# Minibinder variants against a Streptomycetaceae RNA polymerase sigma-70 factor

Target sequence: MRFRRSGPGNGFTEFVAQRSGALFRTAYALTGDVHVAEDLVQETLERACRHWRKVAVADSPEAYVRKVLVNLANDRWRRLSRRGERPGLSGVPETADPRDRFGQVDLRAELIEALLGLPMGMRSVVVLYYLHDLDARQVADVLDISSSAVRSQLARGLAKLRDSVSGAQAPHPPSAAFGGTK

Starting binder (71 residues): MSEARRRTLEEAERARRLVERYPEFKPYYDYIYRRLKRLGEGGTDEEYRRVAAHLASLKRMIRYYKREERQ

Predicted complex (target, then binder):
């Protein structure tokens, strides 16, 4: 979807209004920390703003911004790993964002803790595929890996999540999100 | 009163005045300000410094936006 200019400005602020909630949910699912998620979203939006002329005319401004966010989250993970630190849940999301028109995704602490148990690459695949309803090709484009690698990482990630939550409700098995060939 | 809080309140006031001239950014300023308001006087220095960094980022975004308007 292209962002149209309306009135004065260049479409950036409309993009922020439409997409900041989804970016936050992605950042929180990747990091488990409300404050880190806010920091990552802020930095992502600043980079998008700085390069907005290119971003606005790209085939998918949303895909560009997702790549920036995931790369920033990965960079943080690498720094934590070098220092021997382990991420854990921190903070409570301020409110559910009512502007998410296409899906309420369950961000229960149990799911987020299980996601934090995954290797970062596997976690990124699961988060993008499940929370954003992207198909394997779209996820592959965001992560710069092959579609077959996406399907493999998704299968392994979902298996690990199933084991982690075996004493609680099993994840819903939508055909596209869990083990499908998409 | 902590120095981090004082600096952050000063940054918020500067950002507020800038946003009056660029009202397109008001929703983003309000997002950051809500966090500052919730901290009140009870935040840690690190929490205030995070808010100040977000306010600085907002000011940079407005500078980039201004540059685009001239084109």
């Amino acid at each position: 979807m292209r962002f149209r200019r309306s009135g004065p400005g260049n479409g950036f602020t409309e993009f922020v209004a439409q997409r900041s909630g989804a970016l936050f949910r992605t950042a929180y699912a990747l990091t488990g920390d409300v404050h880190v998620a806010e920091d990552l979203v802020q930095e992502t939006l600043e980079r998008a703003c700085r390069h907005w002329r290119k971003v606005a005319v790209a085939d998918s401004p949303e895909a560009y911004v997702r790549k920036v966010l995931v790369n920033l989250a990965n960079d943080r993970w690498r720094r934590l790993s070098r220092r021997g630190e382990r991420p854990g849940l921190s903070g409570v999301p301020e409110t559910a964002d009512p502007r998410d028109r296409f899906g309420q995704v369950d961000l229960r602490a149990e799911l987020i803790e299980a996601l934090l148990g995954l290797p970062m690459g596997m976690r990124s695949v699961v988060v993008l595929y499940y929370l954003h309803d992207l198909d394997a090709r779209q996820v592959a484009d965001v992560l710069d890996i092959s579609s077959s690698a996406v399907r493999s990482q998704l299968a392994r990630g979902l298996a690990k999540l199933r084991d982690s939550v075996s004493g609680a409700q099993a994840p819903h098995p939508p055909s596209a999100a869990f083990g499908g060939t998409k | 009163m902590s120095e981090a809080r004082r600096r952050t309140l000063e940054e918020a006031e500067r950002a507020r005045r800038l946003v009056e001239r660029y009202p397109e950014f008001k929703p983003y300023y309000d997002y950051i300000y809500r966090r500052l308001k919730r901290l009140g006087e009870g935040g840690t220095d690190e929490e205030y410094r995070r808010v100040a960094a977000h306010l600085a980022s907002l000011k940079r975004m407005i500078r980039y936006y201004k540059r685009e308007e001239r084109q």

The site on the sigma factor comprised helical residues Phe12, Thr13 and Val16, a helical stretch from His35 to Arg53, and loops at Pro8–Asn10 and Asp97–Arg99. The binder faced it with its second and third helices. All structures and binding changes described here were computed, and none was observed experimentally. Each variant was built on, and compared with, the best design so far, termed the incumbent.

## 1. Glu47Phe/Ala53Gly/Glu68Gln/Gln71Glu

Predicted affinity following Glu47Phe/Ala53Gly/Glu68Gln/Gln71Glu was higher. The salt bridge to target Arg53 moved from binder position 68 to the new C-terminal Glu71. Gln68 instead packed against that arginine and hydrogen-bonded to the backbone of target Cys49. Binder position 47 only grazed target His35 before and after, and position 53 never held a steady contact. The C-terminal rearrangement may explain the gain, but no mutation was isolated. All four were carried forward.

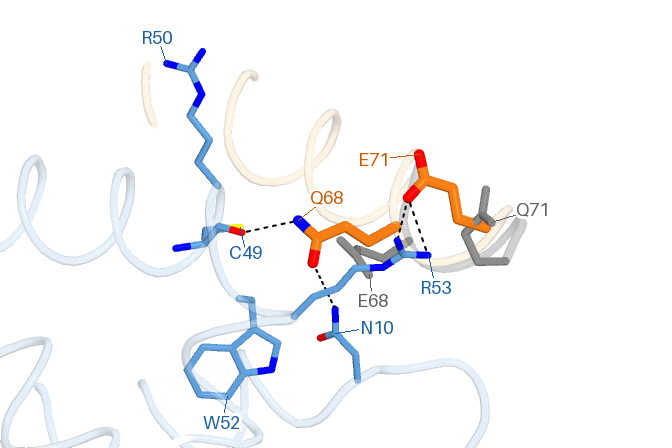
Glu68Gln/Gln71Glu near target Asn10, Cys49, Arg50 and Arg53, with old side chains in gray, new ones in orange and target residues in blue. Only one of the repeated predictions is pictured each time, with dashes for its possible hydrogen bonds; the discussion ignores those that don't recur across predictions.

## 2. Glu69Leu

Glu69Leu was a winner for predicted binding. Near the end of binder helix 3, the glutamate had only brushed target Pro8 and Gly9. Leucine rested on Gly9, and binder Gln68 gained a hydrogen bond to the backbone of target Arg50. A nonpolar side chain plausibly suited this uncharged loop better than a carboxylate. This variant became the incumbent.

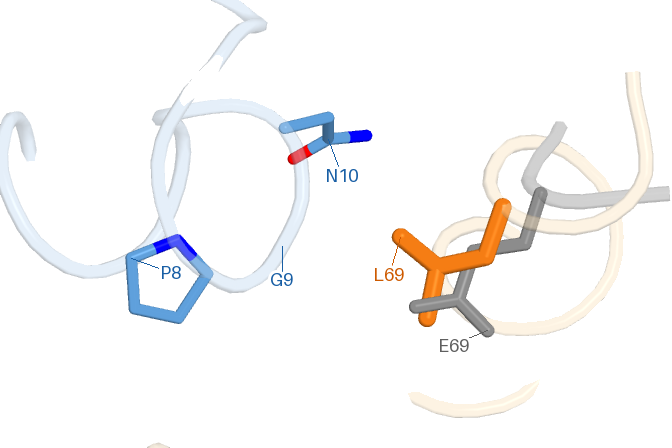
Glu69Leu beside target Pro8, Gly9 and Asn10.

## 3. Tyr28Gln

Tyr28Gln gave a better binder in the model. The helix 2 tyrosine had contacted target Val16, Gln42 and Leu45, hydrogen-bonding to Gln42. Glutamine kept only the Val16 contact, and binder Arg35 lost its salt bridge to target Glu38. These losses did not explain the improvement. The mutation was retained.

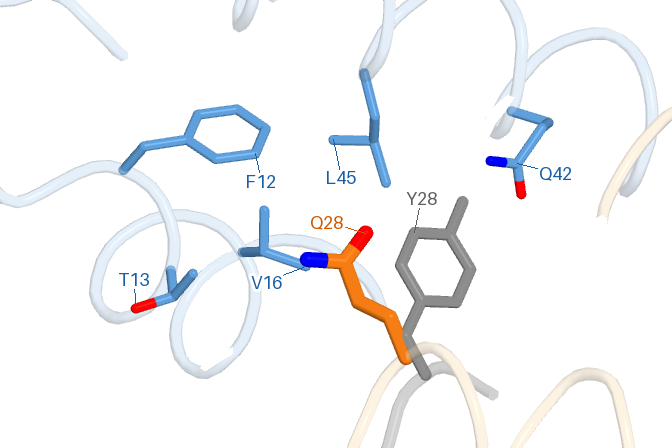
Tyr28Gln with target Phe12, Val16, Gln42 and Leu45.

## 4. Lys37Glu

The Lys37Glu variant was predicted to bind about as strongly as the incumbent. Neither side chain at this helix 2 position engaged the target steadily, which probably made the charge reversal harmless. Lys37 was kept.

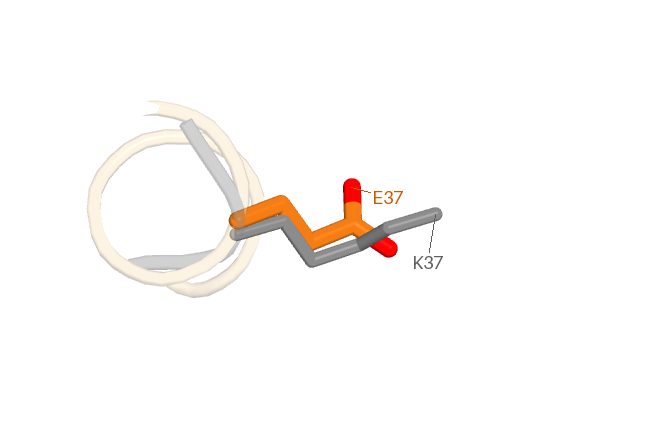
Lys37Glu, with no target residue near enough to be drawn.

## 5. Arg34Gly

For Arg34Gly, the model expected binding to hold. The helix 2 arginine had lain against target Arg99, bringing two positive charges together. Glycine removed both the packing and the repulsion, effects that may have cancelled or simply been small. The incumbent stood.

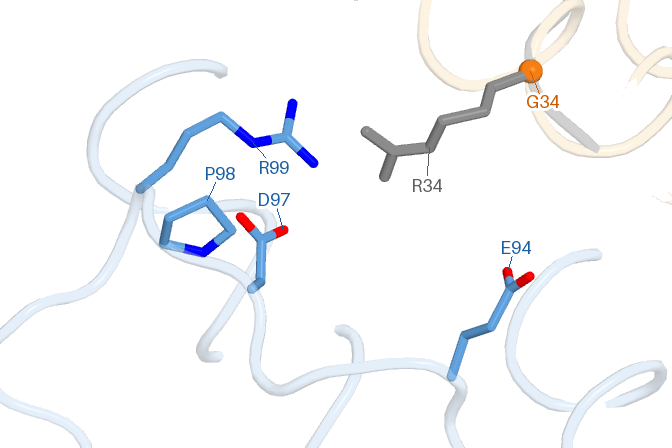
Arg34Gly opposite target Glu94, Asp97, Pro98 and Arg99.

## 6. Arg34His

Computed affinity after Arg34His was essentially unchanged. Histidine still packed against target Arg99 and replaced the like-charge pairing with a hydrogen bond, while binder Arg38 gained contact with target Glu94. Together with the glycine result, this suggested that position 34 contributed little. Arg34 remained.

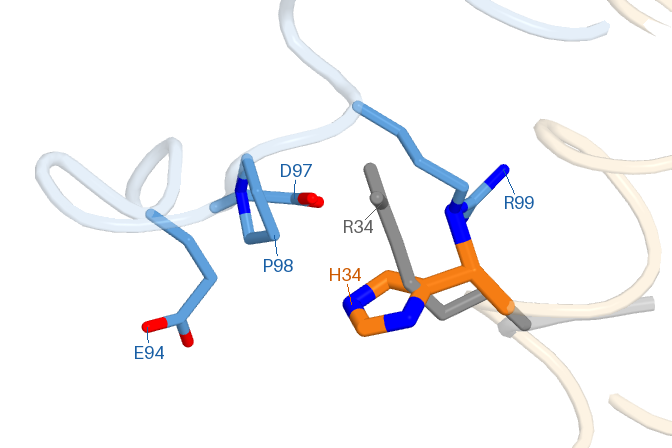
Arg34His alongside target Glu94, Asp97, Pro98 and Arg99.

## 7. Phe25Asn/Arg35Asn/Met61Phe/Tyr64Thr

Phe25Asn/Arg35Asn/Met61Phe/Tyr64Thr was a heavy loser for predicted binding, and the variant could not be placed reliably on the target. In the incumbent, Phe25 covered target Phe12 and Thr13, Arg35 leaned on target Glu38, Met61 nestled among target Phe12, Leu45, Glu46 and Cys49, and Tyr64 lay over target Cys49 and Arg50. Exchanging aromatic rings for small polar groups and a flexible methionine for a rigid ring probably disrupted this largely hydrophobic patch, although the individual effects were unresolved. The set was discarded.

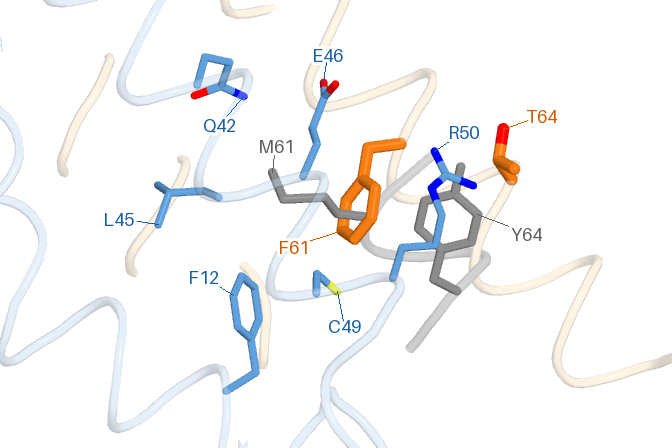
Met61Phe/Tyr64Thr with target Phe12, Leu45, Glu46, Cys49 and Arg50.

## 8. Tyr64Met

Tyr64Met brought no appreciable change in modelled binding. Like tyrosine, methionine lay across target Cys49 and Arg50, suggesting that a long nonpolar side chain could substitute for the ring. Binder Leu69 gained contact with target Asn10, while binder Gln68 lost its hydrogen bond to the target's Arg50 backbone. Tyr64 was kept.

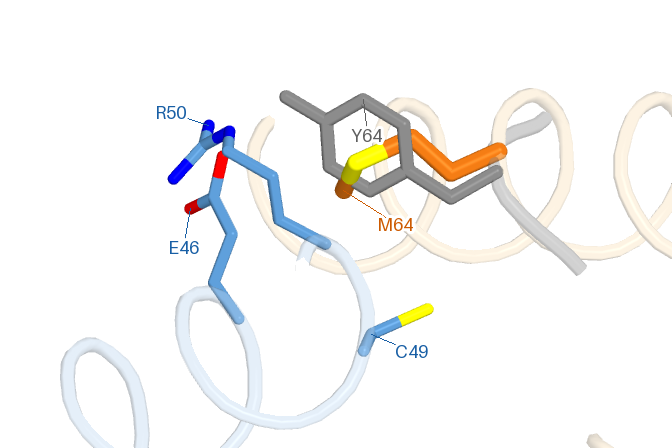
Tyr64Met next to target Glu46, Cys49 and Arg50.

## 9. Ser57Glu

The Ser57Glu variant was predicted to bind far less strongly than the incumbent. In the middle of binder helix 3, serine had hydrogen-bonded to target Gln42 and Glu46. With glutamate, no dependable binding arrangement emerged. The longer, negatively charged side chain probably crowded the interface and repelled target Glu46. The mutation was rejected.

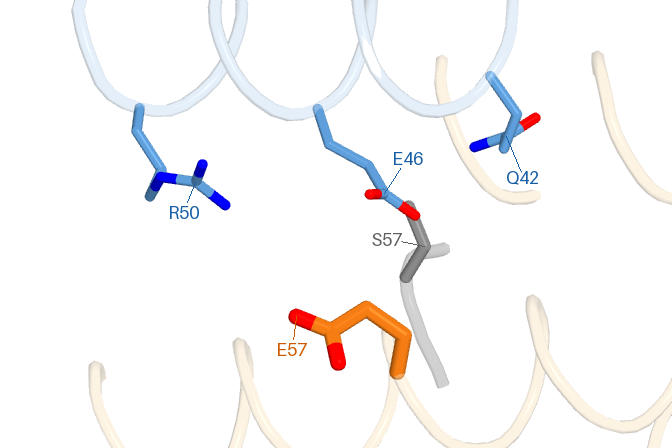
Ser57Glu facing target Gln42, Glu46 and Arg50.

## 10. Ser57Val

With Ser57Val, binding was expected to stay level. Valine gave up the serine's hydrogen bonds but packed against target Gln42 and Glu46. The backbone of binder His54 gained a hydrogen bond to target Gln42, and binder Arg60 lost its packing against target Glu46. Being compact and neutral thus appeared to matter more at position 57 than having a hydroxyl. The incumbent was unchanged.

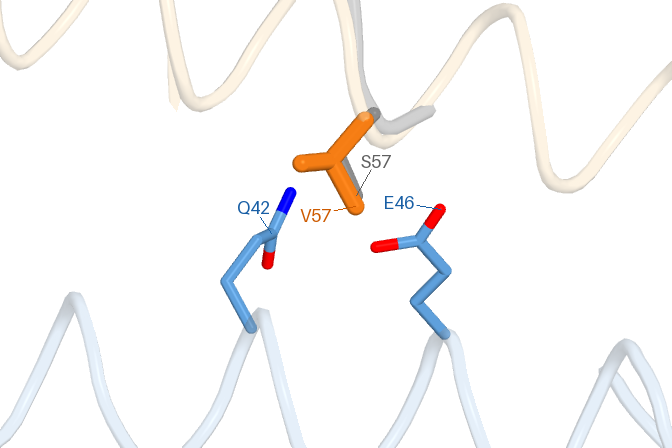
Ser57Val with target Gln42 and Glu46.

## 11. Arg35His/Arg60Gln/Tyr64Gln/Leu69Tyr

Predicted affinity following Arg35His/Arg60Gln/Tyr64Gln/Leu69Tyr was much lower, and the binder sat differently on the target. The new histidine kept contact with target Glu38 and hydrogen-bonded to the target's own His35. Neither glutamine made steady contact, so the salt bridge from binder position 60 to target Glu46 disappeared, as did the packing of position 64 on target Cys49 and Arg50. Binder Tyr69 left target Gly9 and merely skimmed Arg5 and Gly7. Losing these helix 3 contacts together likely outweighed the new bond. None of the mutations was adopted.

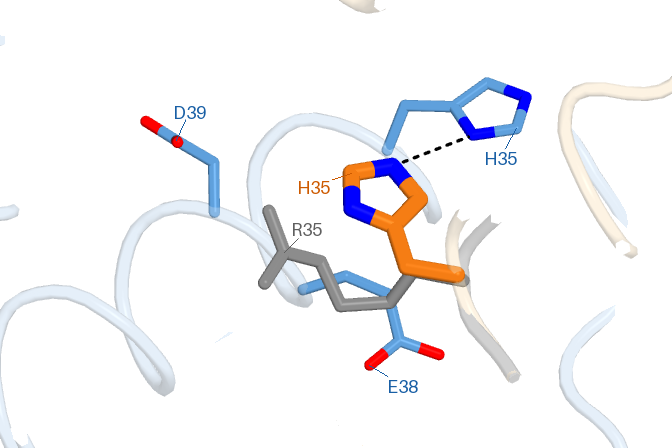
Arg35His near target His35, Glu38 and Asp39, with the old binder superimposed on the new pose.

## 12. Glu24Lys/Tyr31Lys/Ser57Glu/Met61Tyr

Glu24Lys/Tyr31Lys/Ser57Glu/Met61Tyr counted as a major loss for predicted binding and left the binder's placement uncertain. In the incumbent, Glu24 touched target Thr13, while Tyr31 hydrogen-bonded to target Glu38 and packed against target Arg99. Binder Ser57 and Met61 occupied the center of the interface. Because Ser57Glu alone had produced a similar outcome, the effects of the two lysines and the bulkier Tyr61 could not be judged. The variant was dropped.

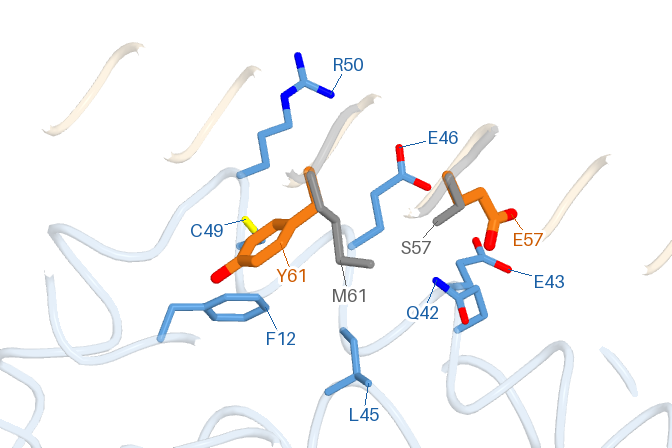
Ser57Glu/Met61Tyr near target Phe12, Gln42, Leu45, Glu46 and Cys49, with the variant superimposed on the earlier pose.

## 13. Glu24Leu

Glu24Leu made a worse binder in the prediction. Both side chains rested on target Thr13, but contacts shifted elsewhere. Binder Arg34 gained a salt bridge to target Glu94, and binder Phe47 and Tyr64 gained packing on target His35 and Glu46, respectively. Meanwhile, binder Tyr65 and Gln68 lost their contacts with target Asn10, and binder Leu69 left target Gly9. Release of that loop may have caused the decline. Glu24 was retained.

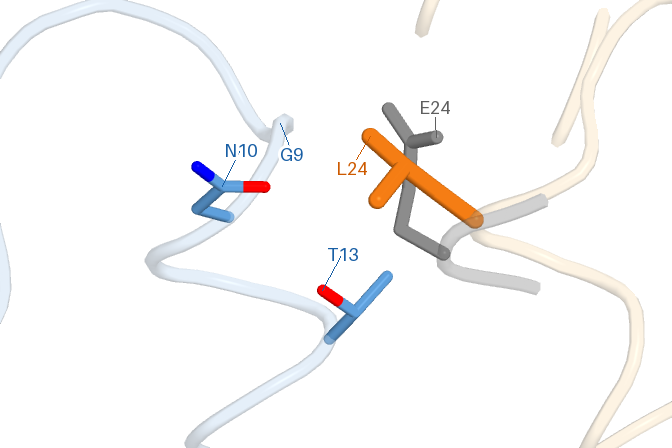
Glu24Leu with target Gly9, Asn10 and Thr13.

## 14. Leu69Met

The Leu69Met variant matched the incumbent in predicted binding strength. Methionine preserved the contact with target Gly9 and also reached Asn10, consistent with this loop accepting either aliphatic side chain. Leu69 stayed.

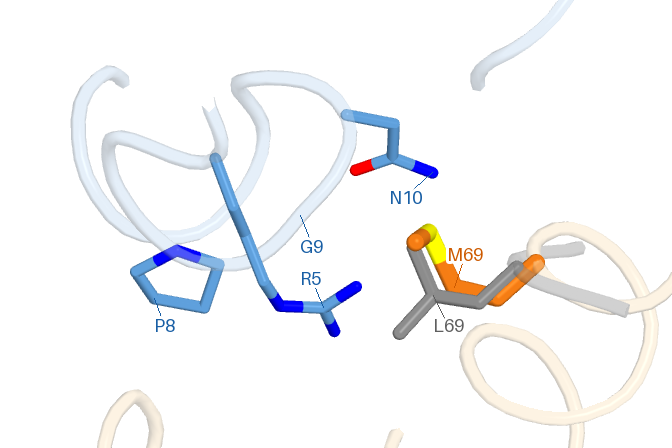
Leu69Met beside target Arg5, Pro8, Gly9 and Asn10.

## 15. Pro27Ser

For Pro27Ser, the model expected binding to remain about the same. Neither residue at this helix 2 position made a lasting contact with the target, which likely explained the tolerance. The mutation was not carried forward.

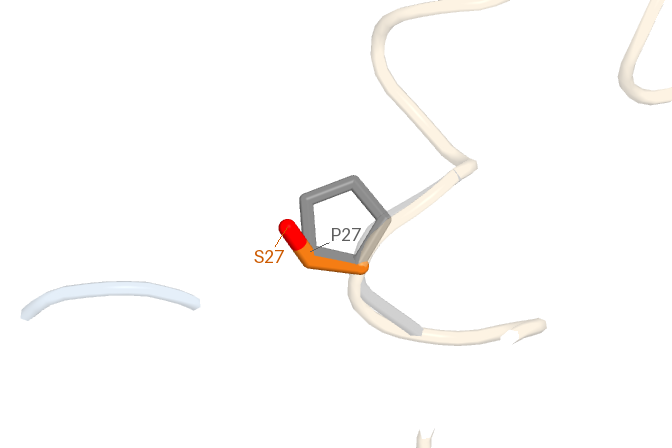
Pro27Ser, with the old binder superimposed on the new pose and no target residue within drawing range.

## Final design and preferences of the target

The best design was variant 3, carrying Tyr28Gln/Glu47Phe/Ala53Gly/Glu68Gln/Glu69Leu/Gln71Glu. Its interface was modelled with confidence, and its predicted binding far exceeded that of the starting binder.

Final binder: MSEARRRTLEEAERARRLVERYPEFKPQYDYIYRRLKRLGEGGTDEFYRRVAGHLASLKRMIRYYKRQLRE

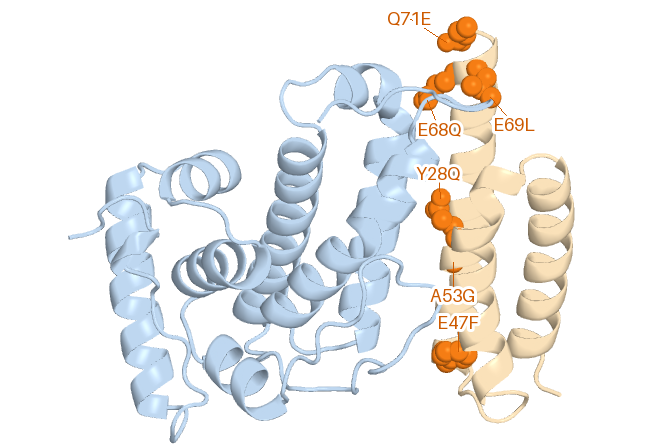
The final complex, with the target in pale blue, the binder in pale orange and side chains differing from the start as orange spheres.

The predictions favored a hydrophobic center, with binder Phe25 and Met61 against target Phe12 and its neighbors, and tyrosine or methionine at binder position 64 over target Cys49 and Arg50. Beside it, binder Tyr31, Arg50, His54 and Arg60 offered hydrogen bonds or positive charge to target Glu38, Asp39 and Glu46. Of these positions, only 64 was varied alone, so the others' roles were inferred mainly from contacts.

The model also favored a small, neutral residue at binder position 57, leucine or methionine at 69 against target Gly9, and glutamine over tyrosine at 28. Binder Gln68 and Glu71, facing target Arg53, belonged to a favorable set. Binder positions 27, 34 and 37 tolerated the substitutions tried. The predictions argued against glutamate at 57, leucine at 24, and replacing several central packing or salt-bridging residues at once.